# Mutating a minibinder against a nucleotidyl transferase domain protein

A tyrosine stood out on the target's surface, with two phenylalanines to one side and a cluster of charged residues to the other. It belonged to a polymerase nucleotidyl transferase domain-containing protein from Hyphomicrobiales, possibly represented here by a single domain.

Target sequence: MTMRPSEALEMHRETIREILSRYPVSNPRVFGSVARGEDTEESDLDILVTPQPSLDYFELFRAQNEVGAAIGHSVDLRLDGEFSPRVLRRIQRDFTAL

Starting minibinder, 69 residues: MTVEEEVRASLNTAFSYIFRGLKAGEEFVKEGEKAGELEEALKIYREFLEKVERRLKDLRRQAEEVLNS

Predicted starting complex, target first:
Amino acid sequence: MTMRPSEALEMHRETIREILSRYPVSNPRVFGSVARGEDTEESDLDILVTPQPSLDYFELFRAQNEVGAAIGHSVDLRLDGEFSPRVLRRIQRDFTAL
Amino acid sequence: MTVEEEVRASLNTAFSYIFRGLKAGEEFVKEGEKAGELEEALKIYREFLEKVERRLKDLRRQAEEVLNS
């Protein structure tokens, strides 16, 4: 049985927070189709985080996989530094707090 | 900052995280080999490389948008 990522988020919100708390990241926010209420079963759960300086992309990938396994859905974990300020301001309009 | 300067800064930041991640992933594979878990470590590293590939495609598209603006 496949859920939409918005449903997986509602079911597993606390688990996602707990997992992310074990990594050098903070301020998790949902963006993309889930945040806009436009997600389908094929959509990713897009989460933006703020890294501590020591974080690297492999560690981010491990965090992404752990969240995805816990909620049973595809997750795309991104860093706010990956986006230009203009793009970040645009996606901020849609943010849903975790 | 201009649009071009902002895009360049974000590209540099993304490259930095990716390069450090590639190095960390290589160390992860080396540790897996020492632990007798090379195949599992390589599977994980391959999946990581797929994420890197997607991010590189995003960065290329970002650069193309600047060139076409």

That tyrosine, target Tyr57, met both binder helices. The first helix also ran past the target's loops, while the second stretched from target Phe58 and Phe61 to the charged Asp76, Arg78 and Glu82.

Nothing was measured in a lab: structures and outcomes alike were computed. Each variant carried mutations in the binder and was compared with the parent sequence, meaning the best design up to that point.

## Asp58Tyr

The Asp58Tyr variant was predicted to bind the target worse. Binder Asp58, on the second helix, had formed a salt bridge with target Arg78, whereas the tyrosine lay against target Phe83. The new packing apparently did not repay the lost charge pair, so aspartate stayed.

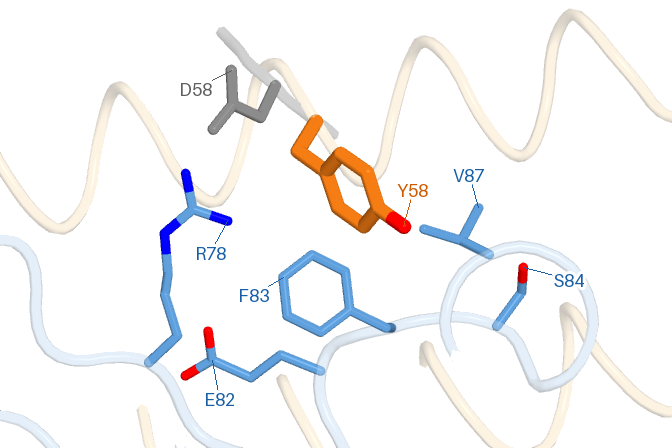
Asp58Tyr, with the old side chain in gray, the new one in orange, and target residues including Arg78 and Phe83 in blue. Here and below, any dashes link polar atoms that lie close in one sampled model; the text goes by what most predictions agree on, which may be fewer bonds.

## Ile18Val/Arg20Val/Phe48Tyr

Introducing Ile18Val/Arg20Val/Phe48Tyr gave much looser predicted binding. On the parent's first helix, Ile18 had touched target Tyr57, and Arg20 had hydrogen-bonded to the backbone of target Pro53 and Leu55. On its second helix, Phe48 had nestled against target Tyr57, Phe58 and Phe61.

The valines shortened two side chains and removed arginine's hydrogen-bond donors, while the tyrosine added a hydroxyl beside a nonpolar patch. The variant could not be placed reliably on the target, and it was dropped with no single mutation to blame.

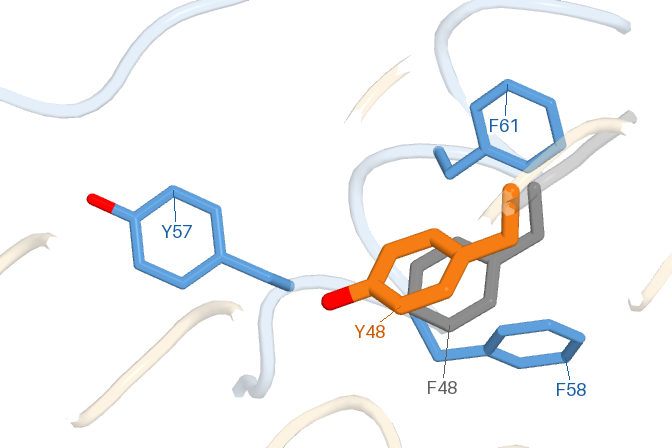
Phe48Tyr beside target Tyr57, Phe58 and Phe61.

## Glu6Gln/Tyr17Phe/Gly25Leu

Predicted affinity after Glu6Gln/Tyr17Phe/Gly25Leu was sharply reduced. All three mutations lay on the first helix. Binder Gln6 lost the glutamate's contact with target Pro85. Binder Phe17 kept the tyrosine's packing against target Pro51, Leu55 and Leu79, added Pro53, and retained the backbone hydrogen bond to Tyr57, which needs no hydroxyl. Binder Leu25 pressed on target Phe58, which glycine had only grazed.

Elsewhere, binder Thr13 left target Gly81, binder Arg55 left target Arg78, and binder Asp58 approached the like-charged target Glu82. This suggested a shifted fit, though its cause was not isolated. The parent sequence was kept.

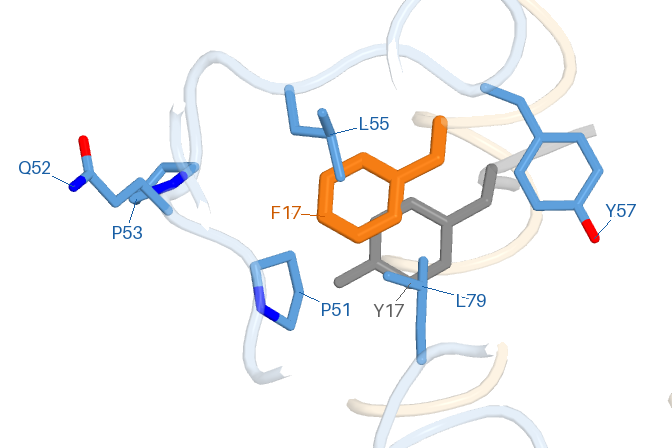
Tyr17Phe among target residues including Pro51, Leu55, Tyr57 and Leu79.

## Thr13Val/Ala24Gly/Ile44His

Carrying Thr13Val/Ala24Gly/Ile44His, the modelled complex appeared far less stable than the parent's. On the binder's first helix, Thr13 had rested on target Gly81, and Ala24 had brushed target Asp56 and Phe58. On the second, Ile44 had leaned against target Phe58.

No dependable binding arrangement emerged, and the set was discarded. Glycine can loosen a helix and histidine is more polar than isoleucine, so either might have contributed.

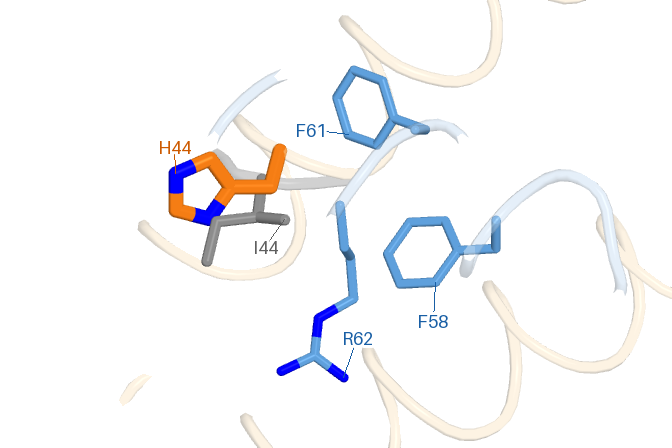
Ile44His near target Phe58, Phe61 and Arg62.

## Phe48Leu

In the prediction, the Phe48Leu variant looked like a much worse binder than the parent sequence. Leucine still reached target Phe58 and Phe61 but lost Tyr57. Hydrophobicity alone seemed insufficient, probably because a broad, flat ring was needed to span the aromatic patch. Phenylalanine was retained.

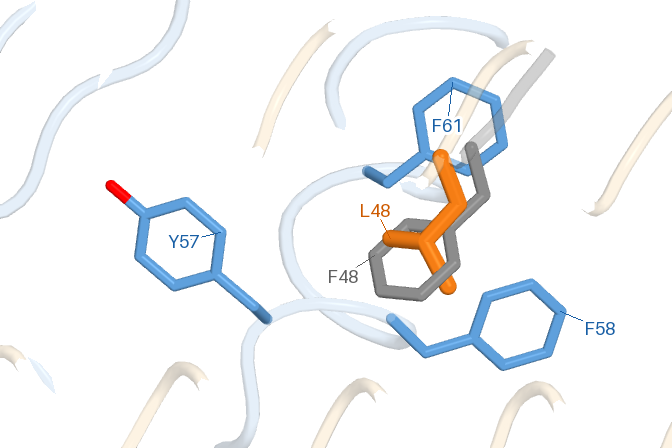
Phe48Leu with target Tyr57, Phe58 and Phe61.

## Lys51Leu

The model estimated that Lys51Leu left binding about the same. Binder Lys51, on the second helix, had lain along target Tyr57, Phe61 and Gln64, hydrogen-bonded to Gln64 and the Leu77 backbone, and formed a salt bridge with Asp76. Leucine kept only the contact with target Phe61, while binder Tyr17 and Ile44 gained packing against target Tyr57 and Phe61, respectively.

The lysine's polar bonds may have been worth little overall, since a charged group must shed water to make them. With no clear gain, the parent sequence stood.

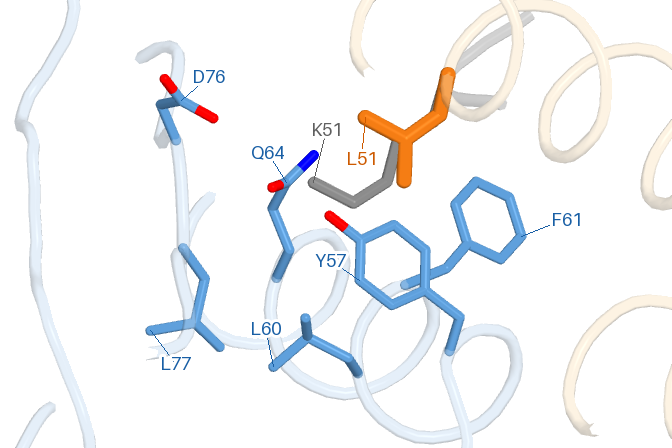
Lys51Leu with target residues including Phe61, Gln64 and Asp76.

## Phe48Val

The Phe48Val variant was predicted to bind far worse and was set aside. Where phenylalanine had bridged target Tyr57, Phe58 and Phe61, valine yielded no trustworthy complex. As with leucine, a smaller aliphatic side chain was probably unable to cover those rings.

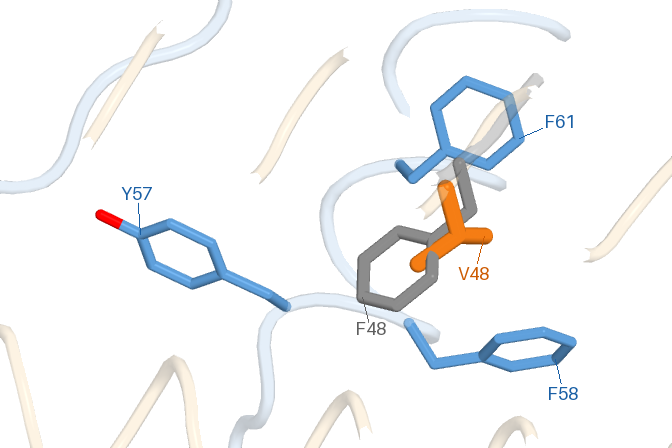
Phe48Val alongside target Tyr57, Phe58 and Phe61.

## Arg20Lys/Glu37Leu/Val66Thr

Introducing Arg20Lys/Glu37Leu/Val66Thr gave tighter predicted binding. Binder Lys20 kept the positive charge and the hydrogen bond to the target's Pro53 backbone, but not the one to Leu55. On the second helix, position 37 made no lasting target contact before or after, while Thr66 newly skimmed target Ser84, Arg86 and Val87.

Binder Ala14 also settled against target Glu82, and binder Gln62 against target Phe83 and Val87. This broader footprint may explain the gain, though no individual mutation could be credited. All three entered the parent sequence.

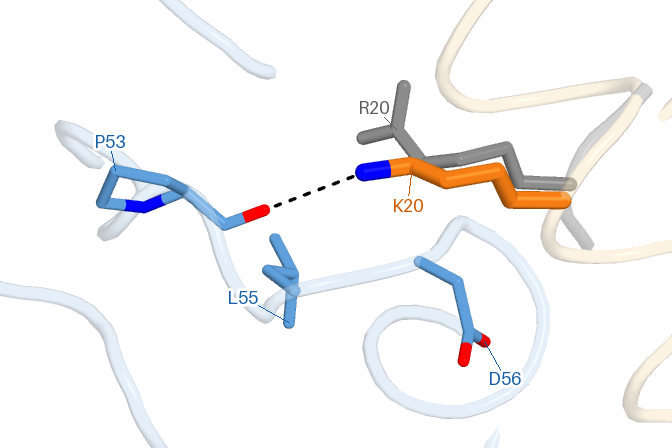
Arg20Lys beside target Pro53, Leu55 and Asp56.

## Lys20Glu

Predicted affinity after Lys20Glu was reduced. The hydrogen bond to target Pro53 disappeared, the glutamate made only glancing contact with target Asp56, and binder Tyr17 lost its packing against target Leu55. Glutamate cannot donate a hydrogen bond to a backbone carbonyl and would tend to repel the aspartate, which plausibly explained the decline. Lysine stayed.

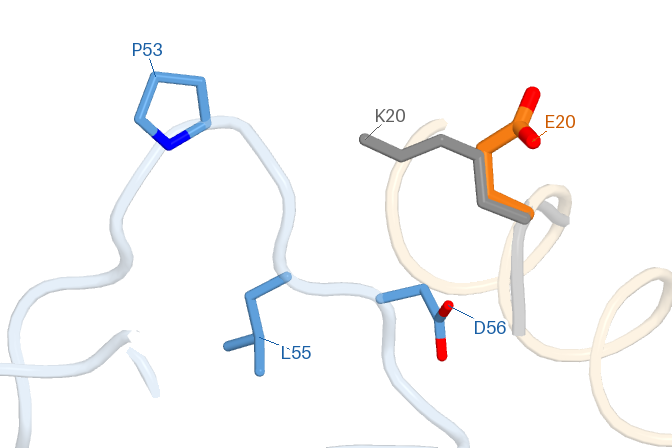
Lys20Glu near target Pro53, Leu55 and Asp56.

## Leu56Lys

Carrying Leu56Lys, the modelled complex appeared more stable than the parent's. Neither residue at this second-helix position held a steady contact with the target, and binder Lys51 lost its packing against target Tyr57. The contacts did not explain the gain. The mutation was carried forward.

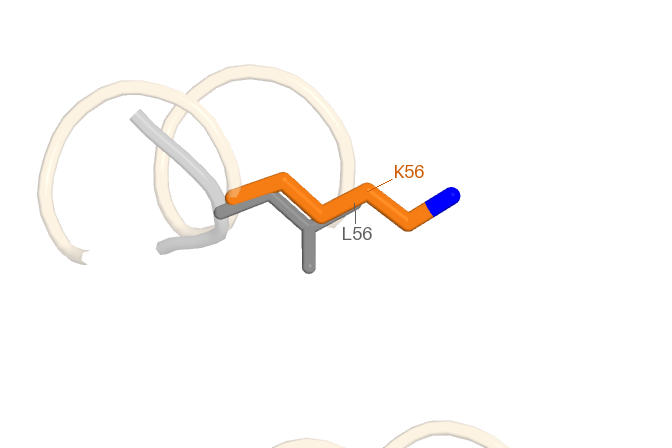
Leu56Lys, with no target residue close enough to be drawn.

## Ser10Gln/Lys20His/Ala24Leu

As modelled, the Ser10Gln/Lys20His/Ala24Leu variant looked like a much worse binder than the parent sequence. Along the parent's first helix, Ser10 had sat against target Phe83 and Ser84, Lys20 had hydrogen-bonded to the target's Leu55 backbone, and Ala24 had lightly touched target Asp56 and Phe58.

The variant's placement was uncertain, and it was not kept. Crowding by glutamine or leucine was possible, as was a lost hydrogen bond with histidine, but these could not be separated.

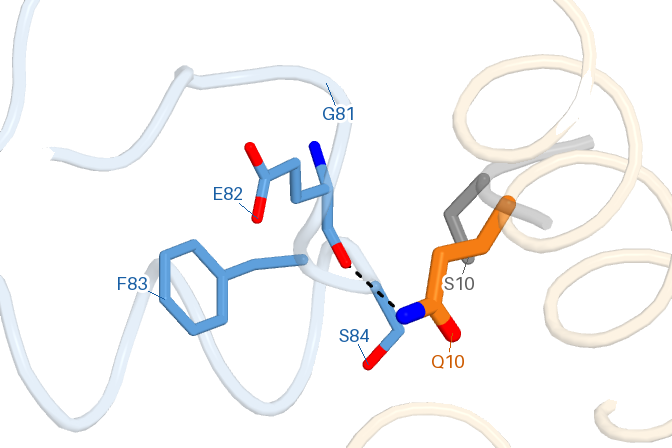
Ser10Gln with target Gly81, Glu82, Phe83 and Ser84.

## Ser10Trp

The model estimated that Ser10Trp greatly diminished binding. Serine had fitted against the target loop at Phe83 and Ser84, but with tryptophan no convincing complex was found. The large ring probably lacked room where helix and loop came close, so serine remained.

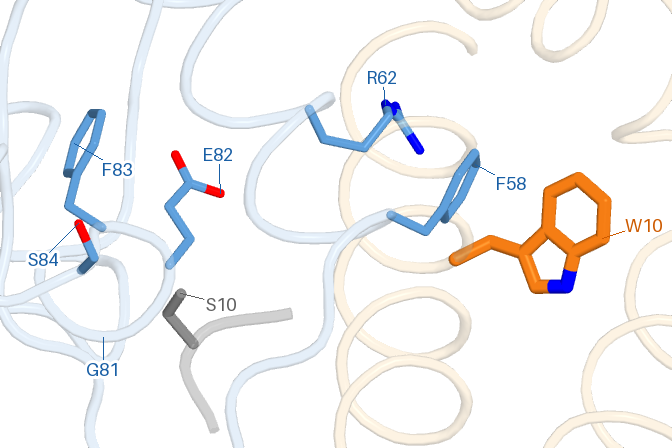
Ser10Trp laid onto the parent's pose, with target residues including Glu82, Phe83 and Ser84.

## Thr13Val

The Thr13Val variant was predicted to bind much like the parent sequence. Valine, similar in shape to threonine, kept the contact with target Gly81, so the hydroxyl seemed dispensable. This cast suspicion on the other mutations in Thr13Val/Ala24Gly/Ile44His, although the parent had since changed. Threonine was left in place.

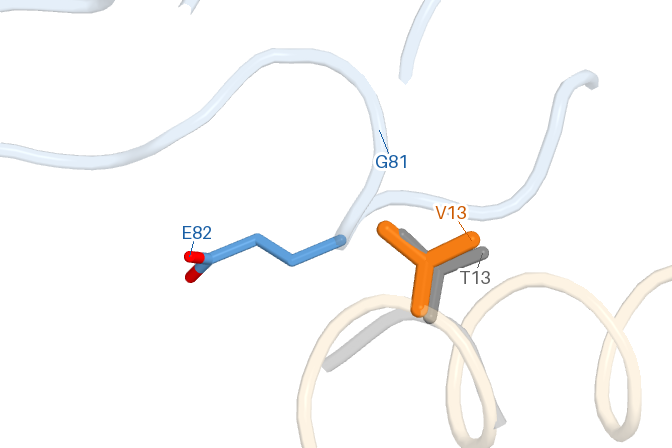
Thr13Val next to target Gly81 and Glu82.

## Phe48Thr/Val52Ile/Arg55Gln

Introducing Phe48Thr/Val52Ile/Arg55Gln gave far looser predicted binding. On the parent's second helix, Phe48 had covered the aromatic patch and Val52 had just reached target Tyr57. Binder Arg55 had hydrogen-bonded to target Tyr57, lain against it and the like-charged Arg78, and formed salt bridges with target Asp76 and Glu82.

The variant had no reliable placement and was dropped. Because replacing binder Phe48 alone had already been so damaging, the cost of the other mutations remained unknown.

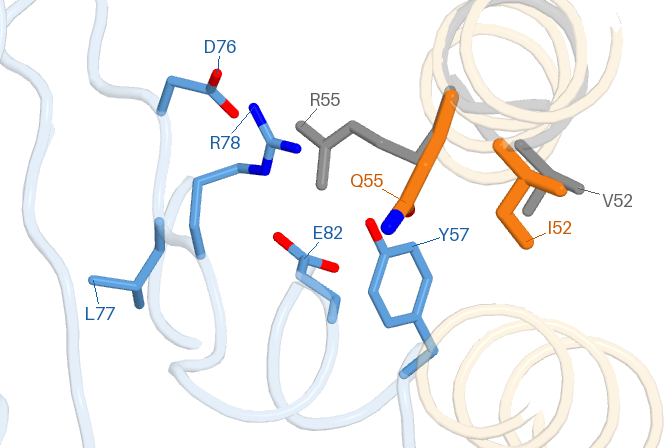
Arg55Gln and Val52Ile laid onto the parent's pose, near target Tyr57, Asp76, Arg78 and Glu82.

## Glu6Asp

Predicted affinity after Glu6Asp was essentially unchanged. Aspartate kept both the negative charge and the contact with target Pro85, suggesting that the extra length mattered little. The parent sequence kept glutamate.

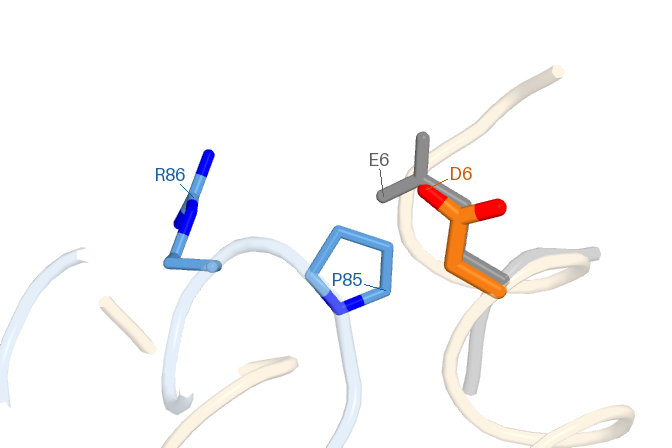
Glu6Asp beside target Pro85 and Arg86.

## Lys51Phe

Carrying Lys51Phe, the modelled complex appeared more stable than the parent's. The lysine had touched target Phe61, hydrogen-bonded to Gln64 and paired with Asp76. Phenylalanine gave up those polar bonds and lay against both target Tyr57 and Phe61, while binder Arg55 gained a hydrogen bond to the target's Leu77 backbone.

In an earlier parent, leucine here had reached only target Phe61 and made little difference. The advantage therefore probably came from a ring broad enough to meet both aromatic residues. The mutation was kept.

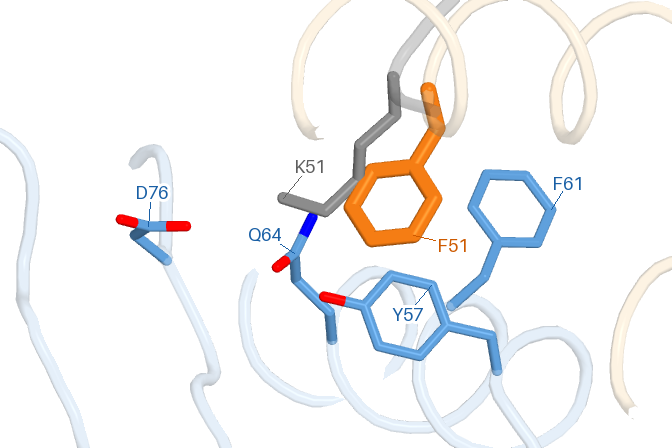
Lys51Phe with target Tyr57, Phe61, Gln64 and Asp76.

## Arg20Lys/Glu37Leu/Lys51Phe/Leu56Lys/Val66Thr

The best design overall combined these five mutations and was predicted to bind far better than the starting minibinder, with a confidently modelled interface.

Final sequence: MTVEEEVRASLNTAFSYIFKGLKAGEEFVKEGEKAGLLEEALKIYREFLEFVERRKKDLRRQAEETLNS

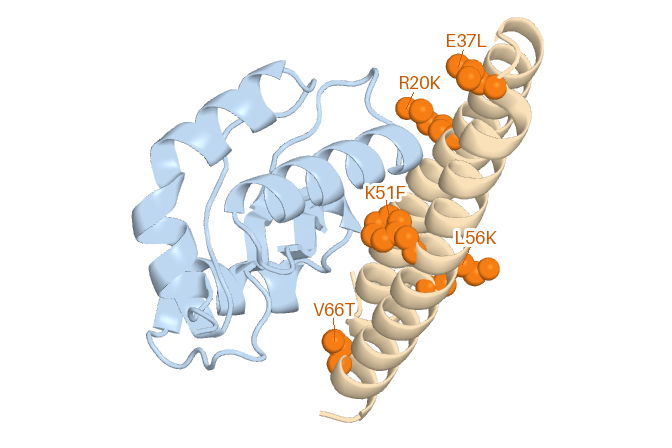
The whole final complex, with the target in pale blue, the binder in pale orange, and side chains that differ from the start as orange spheres.

## What this target wanted from a binder

Above all, the predictions favored aromatic packing against target Tyr57, Phe58 and Phe61. Phenylalanine was the best residue tried at binder positions 48 and 51, with binder Ile18, Phe28 and Ile44 adding nonpolar contacts nearby.

Along the target's loops, they favored a small residue at binder position 10 and a positively charged hydrogen-bond donor at 20. At the charged cluster, they favored aspartate at binder position 58, opposite target Arg78. Binder Tyr17 and Arg55 were extensively engaged, but neither was mutated alone, so their importance was inferred from contacts. Binder position 6 tolerated aspartate, and position 13 tolerated valine.

The changes to avoid, by these predictions, were a smaller aliphatic residue at binder position 48, a bulky ring at 10, a negative charge at 20, and trading the salt bridge at 58 for aromatic packing.